Client: The target is a bacterial HicA family toxin from a type II toxin-antitoxin system.

Target sequence: MKAADVITSLEGAGWVEVRQAGSHKQFKHPTNPNVVTVPVHGSRDLPIGTLKSIERKSGLTLRP

Starting antibody Fv: VH: QVQLVQSGAEVKKPGASVKVSCKAFGYTFTDHMIHWVRQAPGQGLEWVGWIDPEGGDTNYAQKFQGRVTMTRDTSISTAYMELSRLRSDDTAVYYCARDDGNRLIIDIWGQGTMVTVSS VL: DIQMTQSPSSVSASVGDRVTIACRASESILNFLNWYQQRPGKAPQLLIYAASTLHSGVPSRFSGSGSGTDFTLTINSLQPEDFATYYCQQDLSEGETFGGGTKLEIK

This is the structural model for those sequences.
Amino acid sequence: MKAADVITSLEGAGWVEVRQAGSHKQFKHPTNPNVVTVPVHGSRDLPIGTLKSIERKSGLTLRP
Amino acid sequence: QVQLVQSGAEVKKPGASVKVSCKAFGYTFTDHMIHWVRQAPGQGLEWVGWIDPEGGDTNYAQKFQGRVTMTRDTSISTAYMELSRLRSDDTAVYYCARDDGNRLIIDIWGQGTMVTVSS
Amino acid sequence: DIQMTQSPSSVSASVGDRVTIACRASESILNFLNWYQQRPGKAPQLLIYAASTLHSGVPSRFSGSGSGTDFTLTINSLQPEDFATYYCQQDLSEGETFGGGTKLEIK
Repeated sequence: MKAADVITSLEGAGWVEVRQAGSHKQFKHPTNPNVVTVPVHGSRDLPIGTLKSIERKSGLTLRP
Repeated sequence: QVQLVQSGAEVKKPGASVKVSCKAFGYTFTDHMIHWVRQAPGQGLEWVGWIDPEGGDTNYAQKFQGRVTMTRDTSISTAYMELSRLRSDDTAVYYCARDDGNRLIIDIWGQGTMVTVSS
Repeated sequence: DIQMTQSPSSVSASVGDRVTIACRASESILNFLNWYQQRPGKAPQLLIYAASTLHSGVPSRFSGSGSGTDFTLTINSLQPEDFATYYCQQDLSEGETFGGGTKLEIK
């Protein structure tokens, strides 16, 4: 799953990009206290461990 | 105990540069960003920029772009802010402040460093 | 850029009083609004984040409310140590902006 798809899903669920440090975009949510970090390396798929972390912190289901 | 300890007061002439240090204690330095915020005498807080100590990435307020450089030395858990081409309206207390990487909020401030620019 | 406006710029009050301080953003910042206290000669300290969440160790006489563009800090039953300057700060976007501050003075 690519970073762009993950970001689209996050934004659709109310997550907002609040900063970018290098290749990492950081997201906050008004009711979820976690911070979600999405590494962006062109069009490469995110590693499975990174996807699991994003799902855990966001509460979203991103993997089919 | 988590704290940030800054270098001592500086007096500079217009046109000079100043470099302020900020040493971190009691936490993993590379897990949290460092902001720099200044306060002119009798005035409010003005954001200067941040540094991410992990990779050294920075973001500067537009007002300071081209005059400020933020660096760090991870081996001694220390962040630095250098401001060049100083002028009298750069006279302020300069604070470093920790941005908690788990919440992305500024939660701990250094004691401040007074920088006085006078001829 | 998001502009943060605080009012009033100063307020005089007595120990035991209830004080409210307003902060307005030029566009919606959701609840990404923090409050800081700065005592004379000291660094700022975090009071409230996410508009209404008290930072650890902050007395319950402090409270925050609001979302979108309009936010309020309330101090119930003022204590001598509460006489300070208070700043709001948005953290929705990079280029962090502080409000101009509200100085709370002893009447």

Consultant: All the structures and effects discussed here are model predictions, untested by experiment.

Client: With each chain numbered sequentially, the first step is light L92M. How does it fare?

Consultant: It is predicted to stabilize the complex and becomes the baseline, the best design so far. In CDR-L3, light Leu92 rests against target Val16, and methionine keeps that contact. Its flexible, unbranched side chain may fit this nonpolar spot more comfortably.

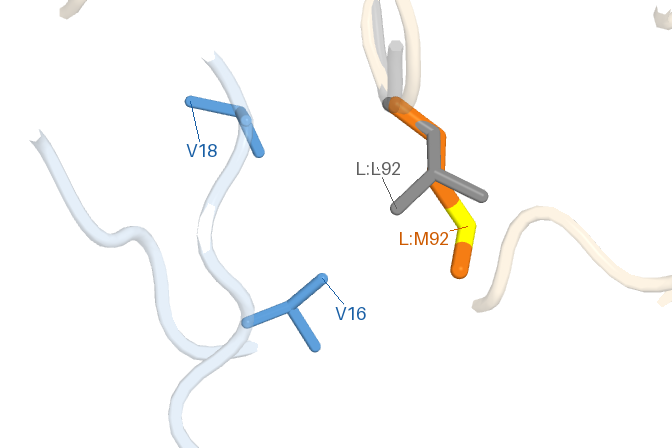
Light L92M beside target Val16 and Val18, with the old side chain in gray, the new one in orange and target residues in blue. Dashes in these pictures mark polar contacts in a single prediction; the text follows the consensus of the predictions, so the two can differ.

Client: What about heavy L104W together with light D91R?

Consultant: The calculation strongly disfavors the pair, so the baseline stands. Heavy Leu104 in CDR-H3 nestles among target Arg19, Gln26, Lys28 and Val35, while light Asp91 in CDR-L3 forms a salt bridge with that same lysine. The variant has no reliable binding geometry. Tryptophan may crowd the site and arginine may repel the lysine, but this step cannot separate their effects.

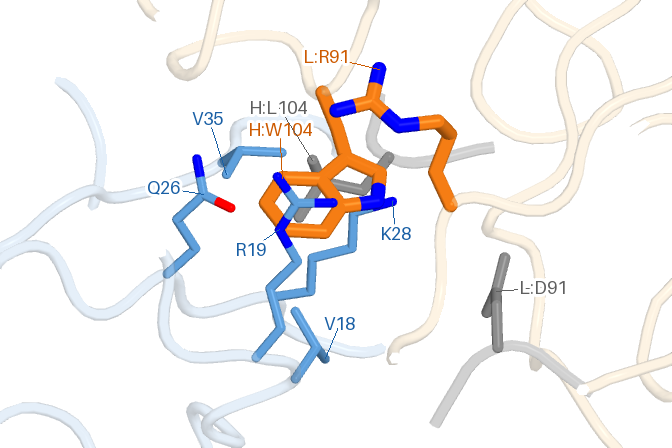
Heavy L104W and light D91R with target Val18, Arg19, Gln26, Lys28 and Val35.

Client: What does heavy G101F do?

Consultant: The calculation is essentially indifferent, and glycine stays. Heavy Gly101 in CDR-H3 only grazes target Val35, whereas phenylalanine lies against target Gln26. An added contact need not bring a net gain, perhaps because a nonpolar ring has little to offer a polar side chain.

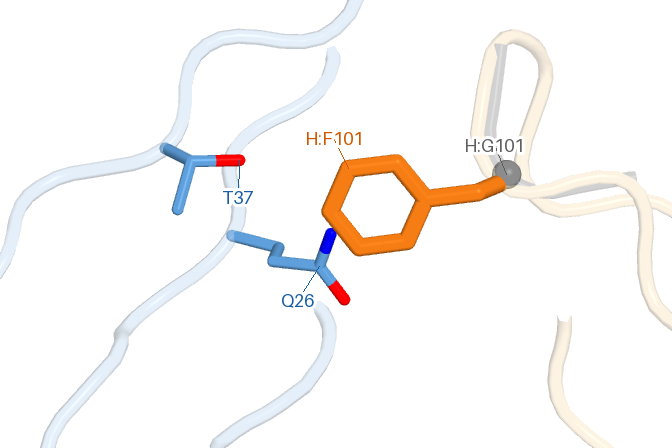
Heavy G101F near target Gln26 and Thr37.

Client: And heavy D52I?

Consultant: This mutation is predicted to destabilize the complex and is dropped. Heavy Asp52 in CDR-H2 hardly reaches target Ala21, and isoleucine makes fuller contact with it, so the contacts do not explain the loss. Possibly aspartate supports the loop's shape in a way that a branched hydrophobic residue cannot.

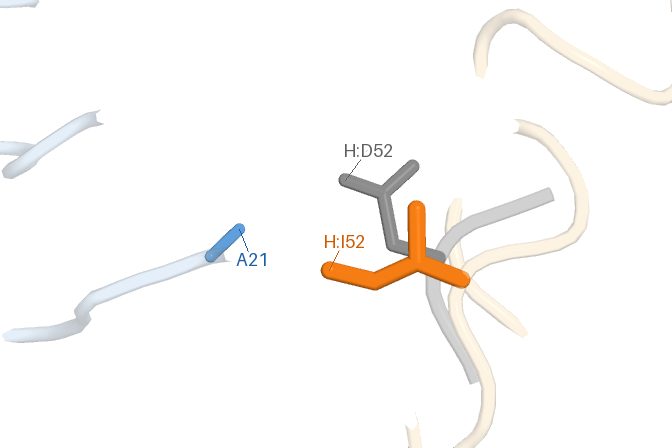
Heavy D52I next to target Ala21.

Client: How does heavy L104S compare with the baseline?

Consultant: It is strongly disfavored by the calculation, and leucine is retained. Leucine touches target Arg19, Gln26, Lys28 and Val35, but with serine the antibody cannot be placed with confidence. Even charged residues have nonpolar stretches along their side chains, and serine is probably too small and polar to cover them.

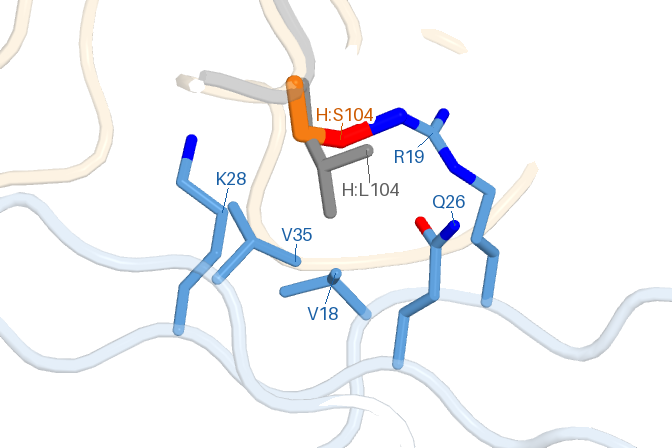
Heavy L104S among target Val18, Arg19, Gln26, Lys28 and Val35.

Client: What happens with heavy L104W alone?

Consultant: A large destabilization is predicted, leaving the baseline unchanged. Leucine's fit around target Gln26, Lys28 and Val35 gives way to an uncertain arrangement. Hydrophobicity alone seems insufficient, as the broad ring is likely too bulky. This mutation is damaging without light D91R, whose own effect remains unknown.

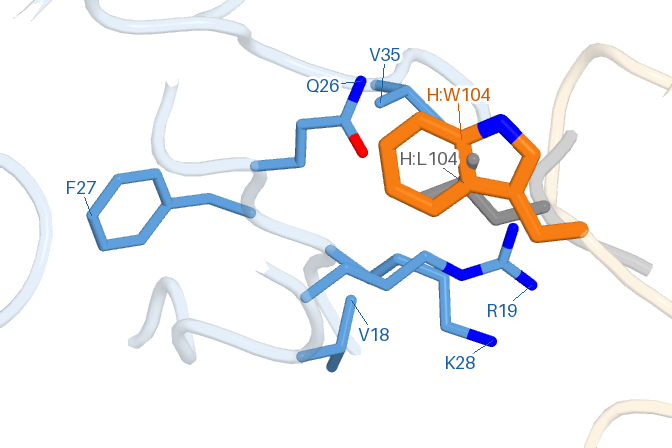
Heavy L104W with target Val18, Arg19, Gln26, Phe27, Lys28 and Val35.

Client: What is the result for heavy E54K?

Consultant: The calculation favors it, and it joins light L92M in the baseline. Neither glutamate nor lysine at this CDR-H2 position keeps a consistent contact with the target, so no direct interaction accounts for the gain. The charge reversal might ease repulsion within a loop that also carries heavy Asp52 and Asp57.

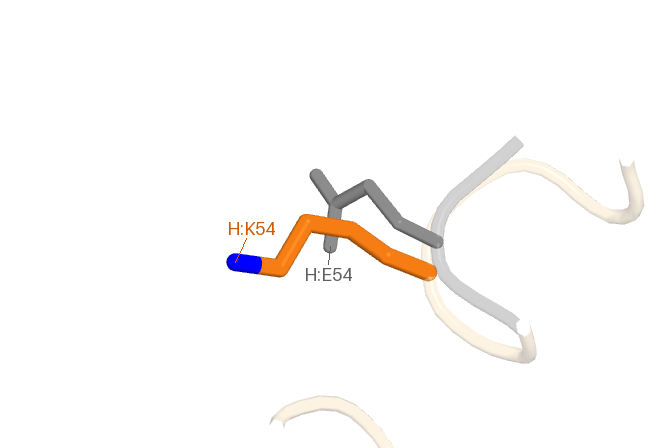
Heavy E54K, with no target residue close enough to be drawn.

Client: How about combining heavy M33E and light F32V?

Consultant: Together they are predicted to destabilize the complex greatly, and neither is kept. Heavy Met33 in CDR-H1 lies against target Arg19, and light Phe32 in CDR-L1 spreads over target Val16, Val18, Lys28, His29 and Pro30. No dependable pose emerges for the variant. Valine probably cannot cover the ring's footprint, and glutamate may lose methionine's packing despite the nearby positive charge. Either or both could be responsible.

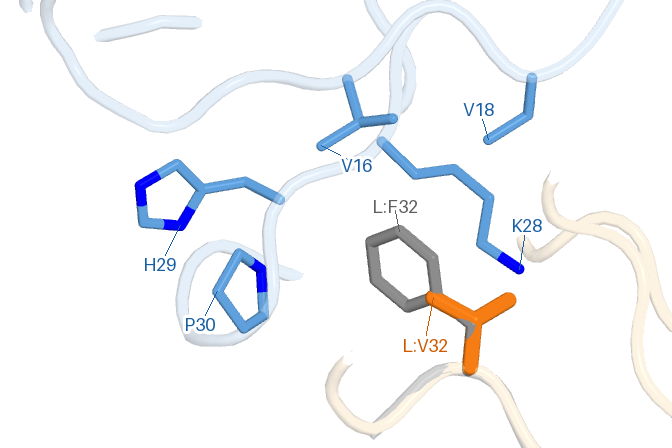
Light F32V overlaid on the baseline pose, with target Val16, Val18, Lys28, His29 and Pro30.

Client: What does heavy L104S do now that the baseline carries heavy Lys54?

Consultant: Again the calculation strongly disfavors it, and it is set aside. Here heavy Leu104 has its side-chain contacts plus a backbone hydrogen bond to target Lys28, while the serine variant has no well-defined placement. The gain in CDR-H2 apparently cannot make up for losing leucine.

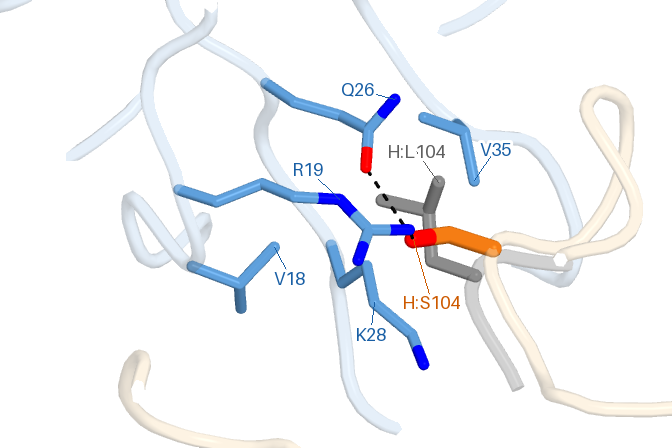
Heavy L104S beside target Val18, Arg19, Gln26, Lys28 and Val35.

Client: And heavy L104E?

Consultant: It is predicted to destabilize the complex severely, so leucine remains. Glutamate might look like a partner for target Arg19 and Lys28, both of which leucine touches, yet the model finds no convincing way to dock it. Burying a carboxylate probably costs more than charge pairing returns. With serine and tryptophan also disfavored, the site seems to need both moderate size and nonpolar character.

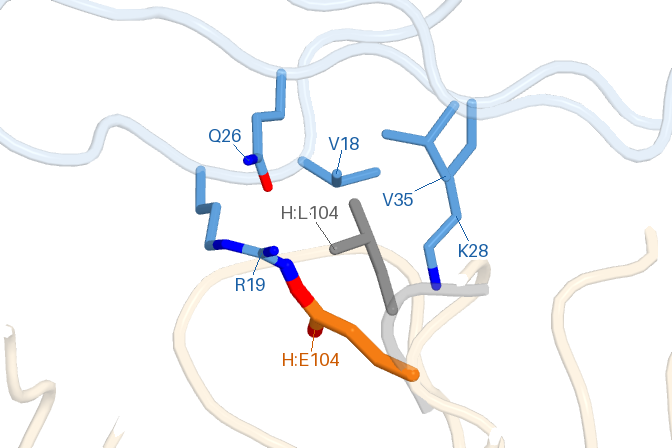
Heavy L104E among target Val18, Arg19, Gln26, Lys28 and Val35.

Client: What comes of light L30G with light D91P?

Consultant: This pair is heavily disfavored by the calculation and is not carried forward. In the baseline, light Leu30 in CDR-L1 leans on target Pro30, and light Asp91 pairs with target Lys28. The variant's position on the target is unresolved. Glycine removes a packing side chain, while proline removes a charge and constrains the backbone, but their shares of the loss are unknown.

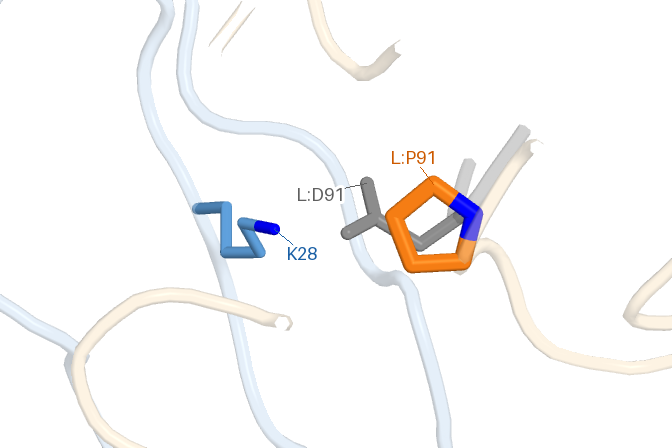
Light D91P overlaid on the baseline pose, with target Lys28.

Client: How does heavy D99Y turn out?

Consultant: The prediction is a sharply destabilized complex, so aspartate stays. Heavy Asp99 in CDR-H3 makes a salt bridge with target Arg19, and with tyrosine there is no trustworthy pose to inspect. Losing the charge pair is a plausible cause, and the larger ring may also fit poorly.

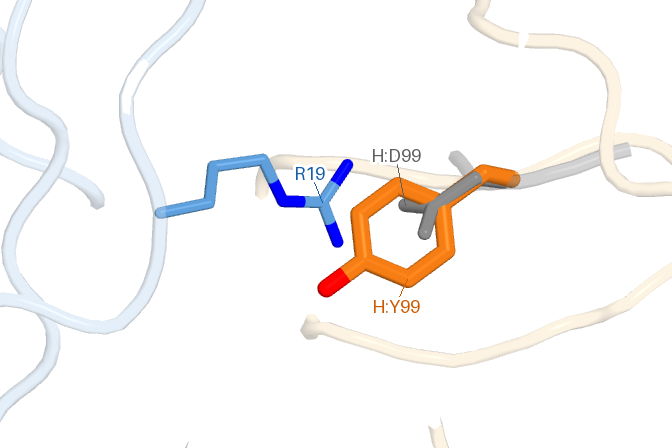
Heavy D99Y overlaid on the baseline pose, with target Arg19.

Client: What about heavy G101S with light G95P?

Consultant: The pair is predicted to stabilize the complex, and both mutations enter the baseline. Heavy Ser101 brushes target Val35 just as glycine does, and light position 95 in CDR-L3 has no persistent target contact before or after. The contacts therefore offer no explanation. Replacing glycines may steady the loops, although phenylalanine at heavy 101 is neutral, so removing a glycine is not always enough. Neither mutation can be credited alone.

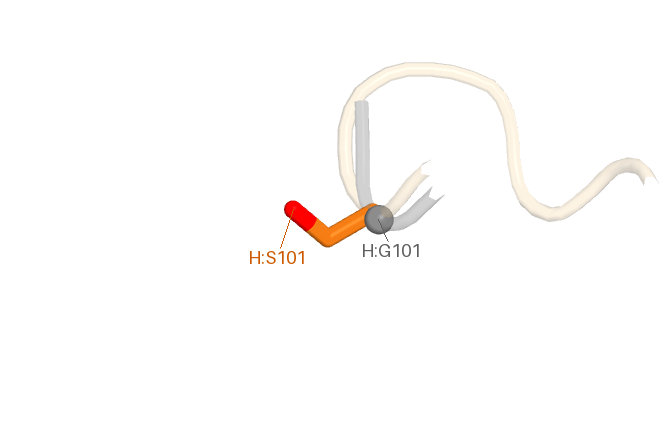
Heavy G101S, with no target residue near enough to be drawn.

Client: What is the effect of heavy M33F?

Consultant: Predicted stability is about the same, and the baseline keeps methionine. Phenylalanine preserves the contact with target Arg19 and also reaches target Ala21. Either nonpolar side chain seems able to lie along the arginine, with no evident reward for the extra reach.

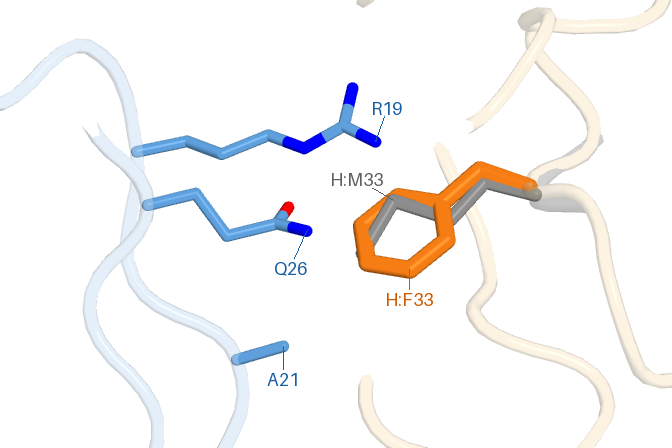
Heavy M33F with target Arg19, Ala21 and Gln26.

Client: And heavy N102D?

Consultant: It is neither favored nor disfavored to any clear degree, so asparagine is kept. Both residues at this CDR-H3 position only skim target Pro33 and Val35. They are similar in shape, and the new charge appears to find no partner.

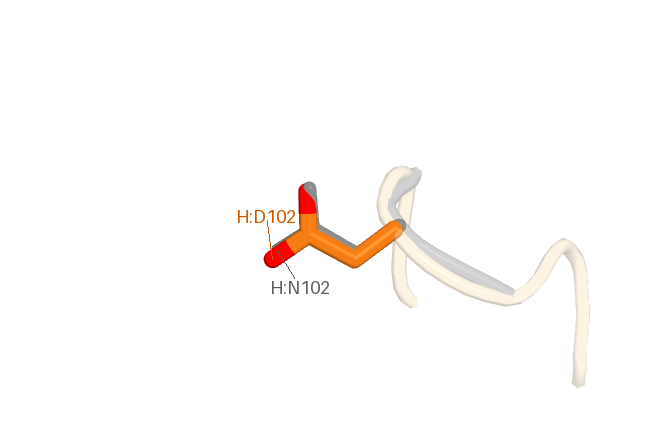
Heavy N102D, with no target residue close enough to be shown.

Client: Which design is best overall?

Consultant: The one carrying heavy E54K and G101S with light L92M and G95P. The calculation strongly favors it over the start, and its interface is predicted with confidence.

Its sequence: VH: QVQLVQSGAEVKKPGASVKVSCKAFGYTFTDHMIHWVRQAPGQGLEWVGWIDPKGGDTNYAQKFQGRVTMTRDTSISTAYMELSRLRSDDTAVYYCARDDSNRLIIDIWGQGTMVTVSS VL: DIQMTQSPSSVSASVGDRVTIACRASESILNFLNWYQQRPGKAPQLLIYAASTLHSGVPSRFSGSGSGTDFTLTINSLQPEDFATYYCQQDMSEPETFGGGTKLEIK

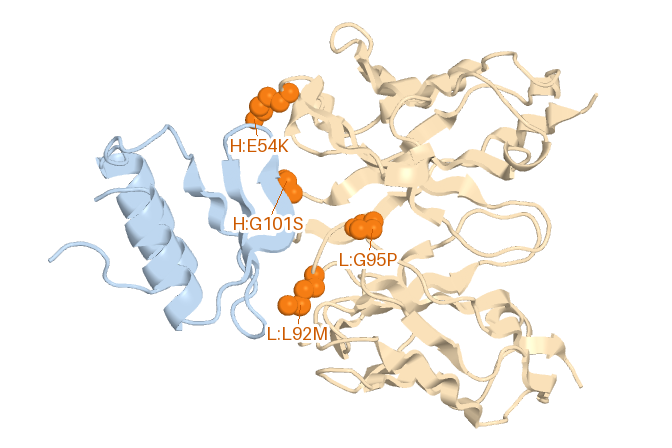
The whole final complex, with the target in pale blue, the binder in pale orange and side chains that differ from the start as orange spheres.

Client: What does this target want from a binder?

Consultant: The predictions favor acidic partners for two basic residues on the target's strands: heavy Asp99 for target Arg19, and light Asp91 for target Lys28. Around those pairs they favor fitted nonpolar packing. Heavy Leu104 supplies a medium-sized side chain against target Gln26, Lys28 and Val35, plus a backbone hydrogen bond to the lysine. Heavy 33 accepts methionine or phenylalanine against target Arg19. Light Phe32 lays an aromatic ring over target Val16, Val18 and Lys28 through Pro30, and light Leu30 also meets that proline. The evidence for light 30, 32 and 91 comes from contacts and paired mutations only.

Three unvaried residues complete the modelled interface. Heavy Trp50 sits against target Gln20 and Ala21, while heavy Asp57 and light Asn31 hydrogen-bond to the backbones of target Gly22 and Pro30, respectively.

The calculation disfavors small polar, charged or bulky replacements at heavy 104, isoleucine at heavy 52, and the variants that give up either salt bridge or the light Phe32 ring. It favors keeping that core intact and adjusting the loops around it, where predicted gains come without new target contacts.